# Designing a minibinder against an integron gene cassette protein

The surface covered by this binder was mostly helical, with many leucine, valine, alanine and phenylalanine side chains and a few polar and acidic groups among them. It belongs to an integron gene cassette protein from Pseudomonadota.

Target sequence: MPITPDQNQILAFAVYELRLLLAGHLGSNSQGDPSVRTAAHLAYALHNQALAVLEGKSFDPVQAVEAIAGVDKRFGENFLQQLSEAVNRAV

Starting minibinder, 87 residues: MSLDPEDVTMKSVYIFLLRRLLGAPPDDELLERIAERFAAVAYYFPEGRGLLRSLLRLKDGGSDEEIDRLRREQIRRFERFMRRRRR

Predicted starting complex, target first:
Amino acid sequence: MPITPDQNQILAFAVYELRLLLAGHLGSNSQGDPSVRTAAHLAYALHNQALAVLEGKSFDPVQAVEAIAGVDKRFGENFLQQLSEAVNRAV
Amino acid sequence: MSLDPEDVTMKSVYIFLLRRLLGAPPDDELLERIAERFAAVAYYFPEGRGLLRSLLRLKDGGSDEEIDRLRREQIRRFERFMRRRRR
Repeated sequence: MPITPDQNQILAFAVYELRLLLAGHLGSNSQGDPSVRTAAHLAYALHNQALAVLEGKSFDPVQAVEAIAGVDKRFGENFLQQLSEAVNRAV
Repeated sequence: MSLDPEDVTMKSVYIFLLRRLLGAPPDDELLERIAERFAAVAYYFPEGRGLLRSLLRLKDGGSDEEIDRLRREQIRRFERFMRRRRR
């Protein structure tokens, strides 16, 4: 039987691969673009959830929100507010 | 104004992440490598398709054949990843 990803699995795999890419890019480019660096921290924060989804666990929106809030606190960002605006616009 | 976790989906979070990367001015090599890792997502979501075409247009104009090749390559990497973890 071929392994065909569902929608959540392909999203999770993309984040997994993206985190690896960004870790390599930032490791070789200490003067990288600040916007890329801060977006990489979002990918890092979501990485463990992505692995959990790939292992068959459900996406946990509470943990995702907490992870993003942690990035905001650590780096002085407002990503959670930006996400809230995007989500509320879609509703 | 607070965010209700029940309204948060994996799609909304991950598309948000990609839009943040596209709003940054990364170099062409990084953009191409991002596209390689986003191609299969674009297949499943209309919002992702528009974002991927923007990425590929910055690089070289992105044909349907190129998009499909990148998608197939990502799916092959997914299959290898999952096969290793099923033991």

All structures, and all verdicts on whether binding rose, fell or held, came from computation rather than measurement. Each step applied one or more swaps to the incumbent, the best design so far, and was compared with it. Swaps always refer to binder residues.

## 1. L21V, V41I and F78E

Together, L21V, V41I and F78E sent computed binding sharply down. In binder helix 4, F78 had lain against the target's I3, P5, Q9, F13 and L54; glutamate kept only F13. In helix 1, valine at 21 reached target A39 but lost L18 and L22, while isoleucine at 41, in helix 2, traded target I10 for A14. A charge in a largely nonpolar site was a plausible cost, though no swap was isolated.

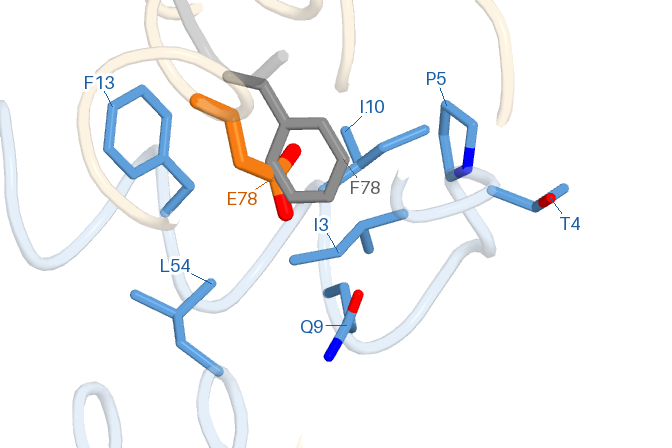
F78E near target I3, P5, F13 and L54, with the old side chain gray, the new one orange and target residues blue. Each close-up shows one of several predicted models, with close polar atoms joined by dashes; the description keeps to bonds found in a majority of the models.

## 2. Y14F

Y14F left computed binding about level, and the starting design remained the incumbent. The helix 1 tyrosine had packed against target L11 and V15. Phenylalanine kept both and added A14 and L18, while binder L17 lost its own contact with L18. The hydroxyl appeared dispensable on this nonpolar surface.

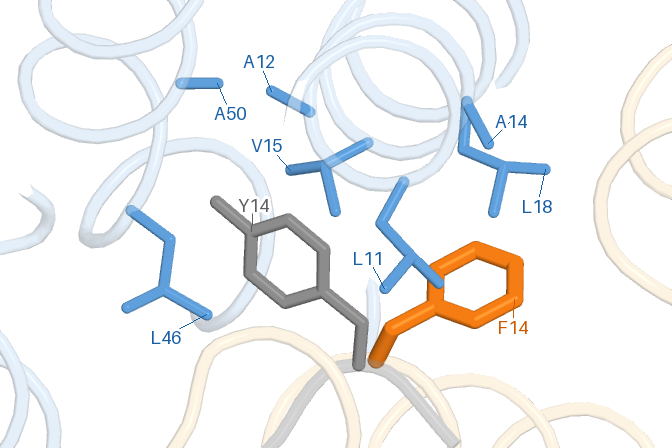
Y14F among target L11, A14, V15 and L18.

## 3. R77D

With R77D, computed binding went down. The helix 4 arginine had rested on target F13 and formed a salt bridge with target E17. Aspartate still touched F13 but put a negative charge beside E17, and binder Q74 lost its hydrogen bond to that glutamate. Exchanging attraction for repulsion probably explained the decline.

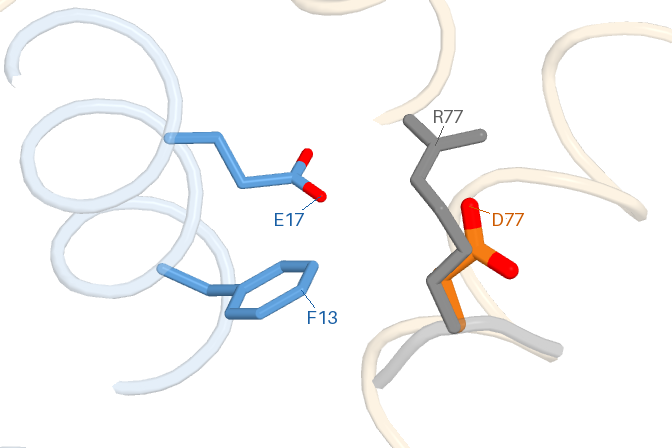
R77D beside target F13 and E17.

## 4. P26V, I34M and R85K

Computed binding barely moved under P26V, I34M and R85K, and none was kept. Valine at loop position 26 found target V36, where proline had made no lasting contact. Methionine at 34, in helix 2, settled against target L18 and L21, which isoleucine had only grazed. Lysine at 85 preserved the salt bridge to target E55 but not arginine's packing. The added contacts brought no net benefit.

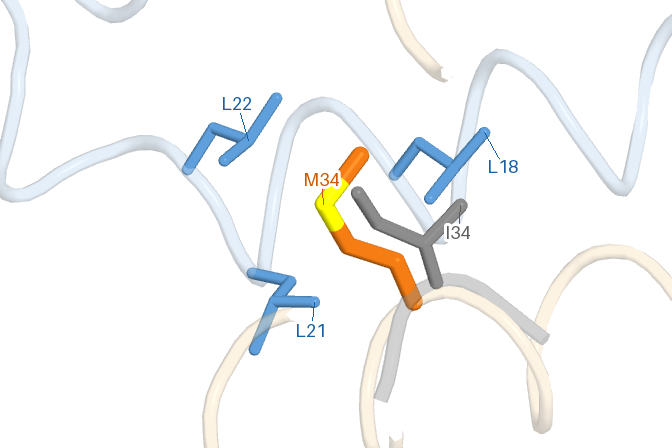
I34M facing target L18, L21 and L22.

## 5. F81W

F81W made no appreciable difference to computed binding and was set aside. In helix 4, phenylalanine had met target F13, Y16 and L54. Tryptophan retained these, reached L51 and hydrogen-bonded to Y16. The site evidently had room for a larger ring, though the new contacts did not explain why nothing was gained.

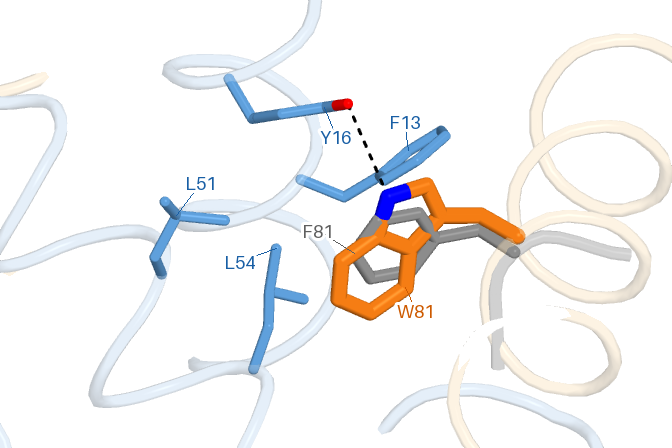
F81W with target F13, Y16, L51 and L54.

## 6. R37W

R37W lowered computed binding. The helix 2 arginine had lain along target E17 and L21; tryptophan touched E17 and L18 instead, and binder L17 lost target A39 and A43. A flexible, positive side chain probably suited the acidic neighbor better than a rigid, neutral ring.

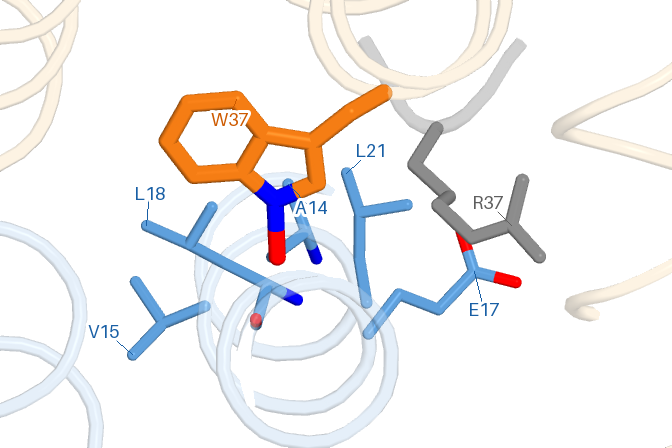
R37W near target E17, L18 and L21.

## 7. L3W, F16S and Y44N

After L3W, F16S and Y44N, computed binding fell steeply, and the binder could not be placed reliably on the target. In the incumbent, L3 in the N-terminal loop touched target L80, L83, S84 and V87, and F16 in helix 1 met L42, F79, Q82 and L83. Binder Y44, in helix 2, packed against target Q7 and I10 and hydrogen-bonded to the P5 backbone. Replacing two rings with small polar groups while enlarging the leucine may have disturbed several anchors at once.

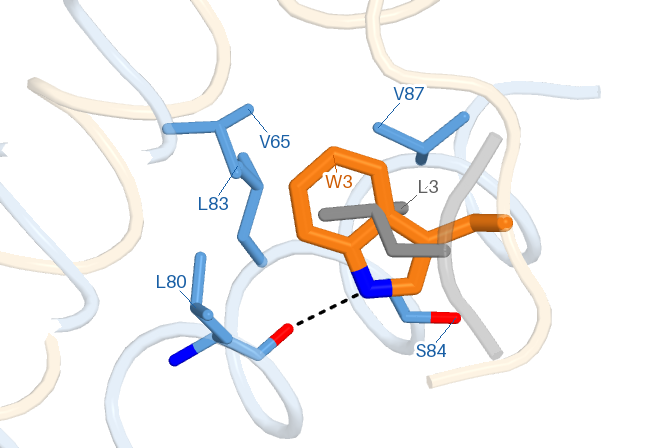
L3W with target L80, L83, S84 and V87.

## 8. P5V

P5V raised computed binding and was carried forward in a new incumbent. In the binder's N-terminal loop, proline had touched only target V62, whereas valine covered both P61 and V62. Elsewhere, binder K11 gained target L11 and binder V41 gained A14. The branched nonpolar side chain seemed to fit this patch better, and removing proline's backbone constraint may also have helped.

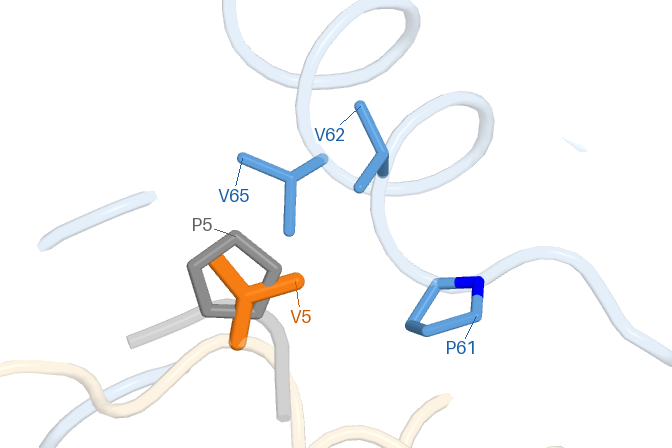
P5V against target P61, V62 and V65.

## 9. V8I, K11E and L30Y

Computed binding went down with V8I, K11E and L30Y. Isoleucine at loop position 8 kept target F59 and P61 but lost L83. In helix 1, K11 had packed on target L11 and hydrogen-bonded to the V91 backbone; glutamate only brushed Q7 and L11. Tyrosine at 30, in helix 2, added target L22 and V36 to leucine's L21 and H25. These mixed changes identified no single cause.

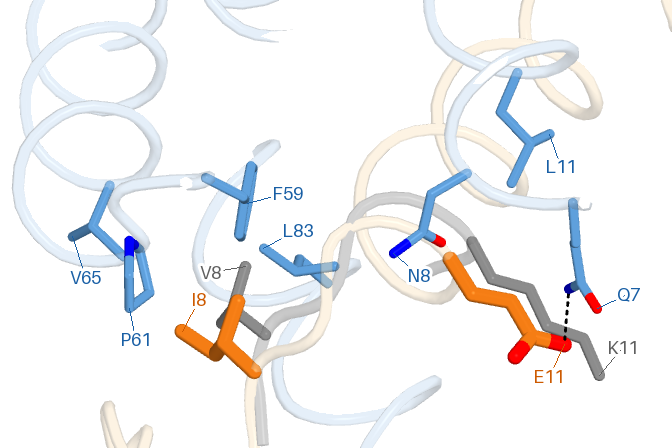
V8I and K11E with target Q7, L11, F59, P61 and L83.

## 10. M1R, I15E and L21F

The combination of M1R, I15E and L21F produced a large drop in computed binding. Position 1 was only loosely in touch with the target before and after. In helix 1, glutamate at 15 gave up isoleucine's contact with target V91, and phenylalanine at 21 kept A39 but lost L22 and V36. Like valine in step 1, the ring touched less than leucine had, suggesting that shape mattered here, although both came with other swaps.

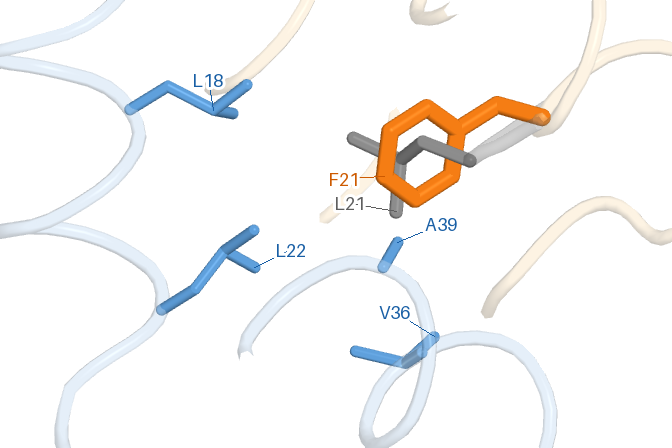
L21F near target L22, V36 and A39.

## 11. V5E, V8F and I15N

V5E, V8F and I15N took computed binding down. Glutamate at 5 lost target P61 and scarcely reached V62. Phenylalanine at 8 left F59 and P61 for V65, L83 and S84, and asparagine at 15 lost V91. The binder's loop thus let go of target P61 at both positions, a plausible contributor to the decline.

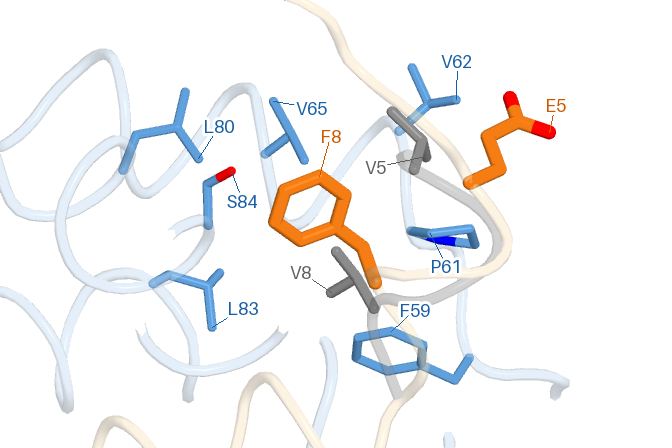
V8F and V5E around target F59, P61, V62, V65 and L83.

## 12. K11Y, A24L and Y44W

With K11Y, A24L and Y44W, computed binding declined. Tyrosine at 11 lost the hydrogen bond to target V91 and hardly met L11. Leucine at 24, in helix 1, packed against target S35 and V36, replacing alanine's backbone hydrogen bond to S35. Tryptophan at 44 touched Q7 and I10, as tyrosine had. Binder L21 also traded target V36 and A39 for L18, so the added bulk may have shifted neighboring packing.

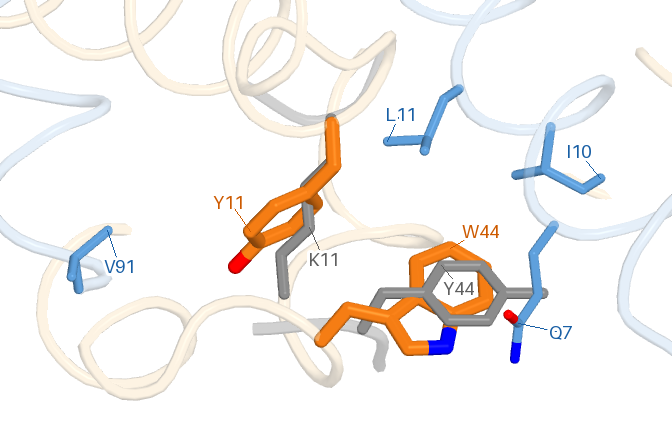
Y44W and K11Y with target Q7, I10, L11 and V91.

## 13. K11E, Y14F and F38I

Computed binding went up with K11E, Y14F and F38I, and all three entered the incumbent. Glutamate at 11 again gave up the bond to target V91. Phenylalanine at 14 kept L11, A14 and V15 but lost L18, which isoleucine at 38, in helix 2, now skimmed; F38 had made no stable contact. Binder L17 gained target V15, and binder Y44 regained its bond to the P5 backbone.

The contacts offered no clear explanation. Y14F had been neutral alone in the starting design, K11E had appeared in a losing set, and F38I was never isolated, so the credit belonged to the combination.

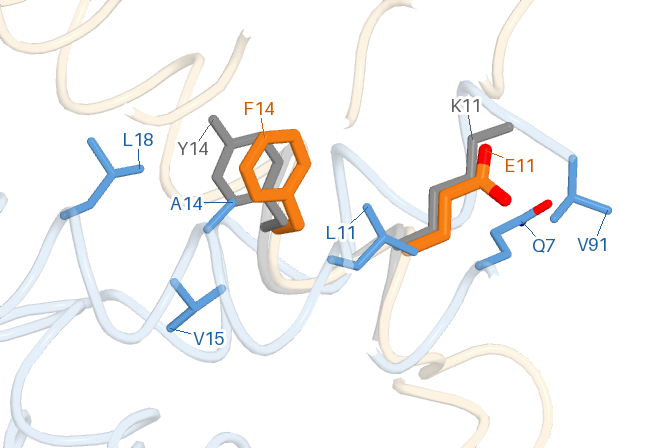
Y14F and K11E near target Q7, L11, A14, V15 and V91.

## 14. F14Y, L17A and R20G

F14Y, L17A and R20G drove computed binding far down. In helix 1, L17 had packed against target V15, L42 and A43, and R20 against L42. Alanine and glycine made only glancing contacts. Tyrosine at 14 shifted toward target L46 and A50 and hydrogen-bonded to their backbones. Since tyrosine had been acceptable earlier, the two shortened side chains were likelier causes, with glycine perhaps also loosening the helix.

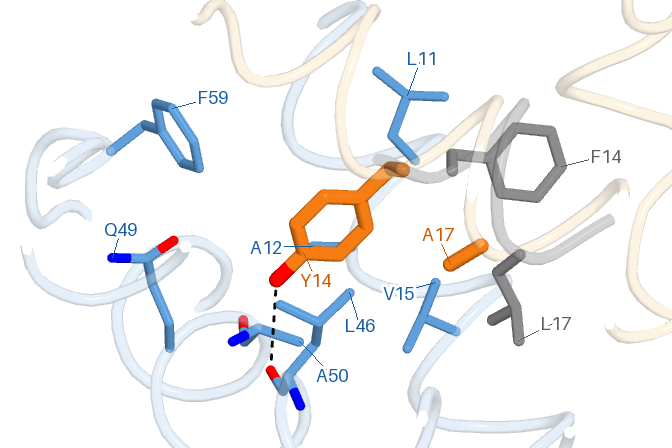
F14Y and L17A among target L11, V15, L46 and A50.

## 15. R37F

R37F caused a large fall in computed binding. Arginine had spanned target E17, L18 and L21, and phenylalanine lost L18. Hydrogen bonds from binder Q74 to target E17 and from binder Y44 to the P5 backbone also disappeared. As in step 6, a neutral ring seemed a poor substitute for arginine's long chain and positive tip.

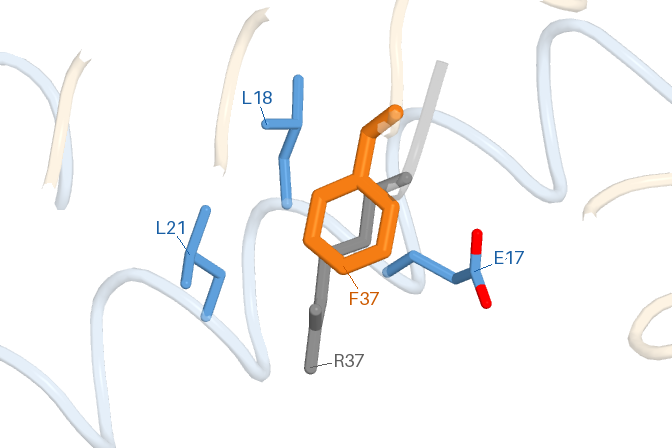
R37F beside target E17, L18 and L21.

## 16. L17M

Computed binding decreased with L17M. Methionine kept target L42 and A43 but exchanged V15 for A39, and nearby binder V13 lost target F59. Both side chains are nonpolar and similar in size, so leucine's branched shape may have fitted better than a straight, more flexible chain.

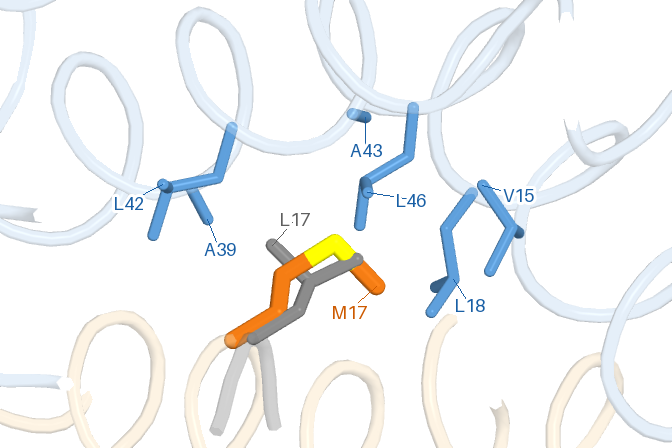
L17M with target V15, A39, L42 and A43.

## 17. V41A, F78Y and R86N

V41A, F78Y and R86N held computed binding roughly steady and were not adopted. Alanine at 41 still touched target I10 and L11. Tyrosine at 78 kept P5, Q9 and F13, traded L54 for I10 and hydrogen-bonded to Q9. Asparagine at loop position 86 lost only a faint contact with target I3. Unlike glutamate in step 1, tyrosine preserved the ring at 78 and most of its packing.

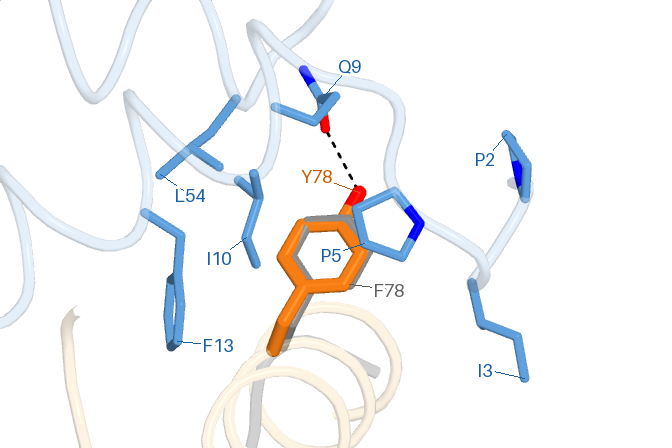
F78Y among target P5, Q9, I10, F13 and L54.

## 18. R77H

R77H brought computed binding down. Histidine still touched target F13, but a hydrogen bond replaced the salt bridge to E17, and binder Q74 lost its bond to that residue. Binder R37 formed a salt bridge with E17 without making up the difference. Together with step 3, this suggested that position 77 benefited from a long, positively charged side chain.

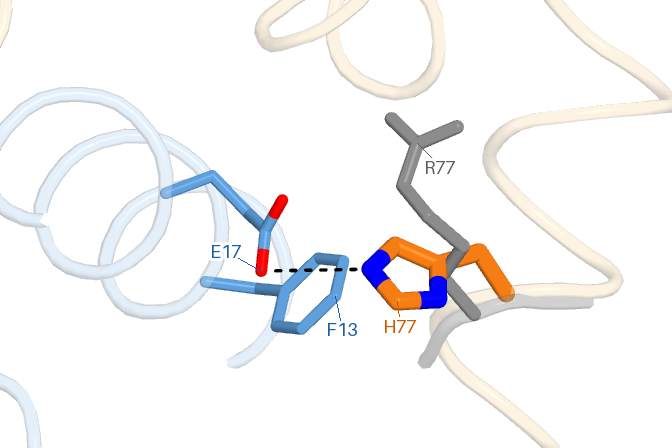
R77H next to target F13 and E17.

## The best design

The overall best came from step 13 and carried P5V, K11E, Y14F and F38I. Its computed binding was far above that of the start, and its interface was predicted with confidence.

Final sequence: MSLDVEDVTMESVFIFLLRRLLGAPPDDELLERIAERIAAVAYYFPEGRGLLRSLLRLKDGGSDEEIDRLRREQIRRFERFMRRRRR

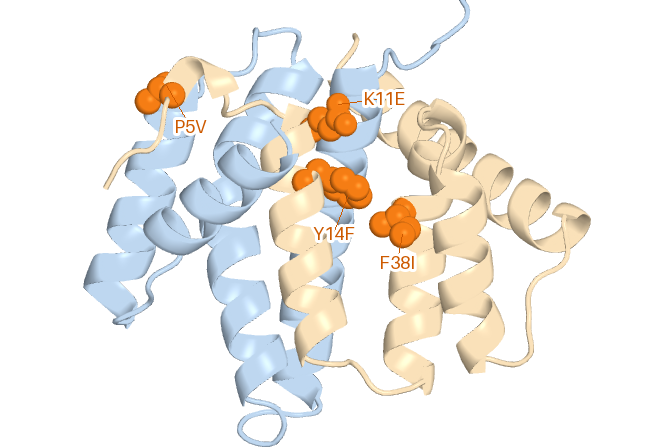
The whole final complex, with the target pale blue, the binder pale orange and side chains that differ from the start as orange spheres.

## What this target wants from a binder

The predictions favored well-fitted nonpolar side chains in the binder's N-terminal loop and helix 1. Single swaps supported valine at 5, against target P61 and V62, and leucine at 17, against V15, L42 and A43. Either phenylalanine or tyrosine served at 14. Evidence for binder V8, F16 and L21 was less direct, coming from their contacts and from combined swaps.

Around target E17, the predictions favored arginine at binder positions 37 and 77, with Q74 supplying a hydrogen bond. Beside target F13, they favored aromatic rings at binder positions 78 and 81, with some latitude in which ring. Binder Y44 covered target Q7 and I10 in the best design.

The clearest things to avoid were aromatics at 37, aspartate or histidine at 77, and methionine at 17. Sets of swaps that replaced well-packed residues with small or charged ones also lowered predicted binding, and extra bulk or extra contacts alone were no assurance of a gain.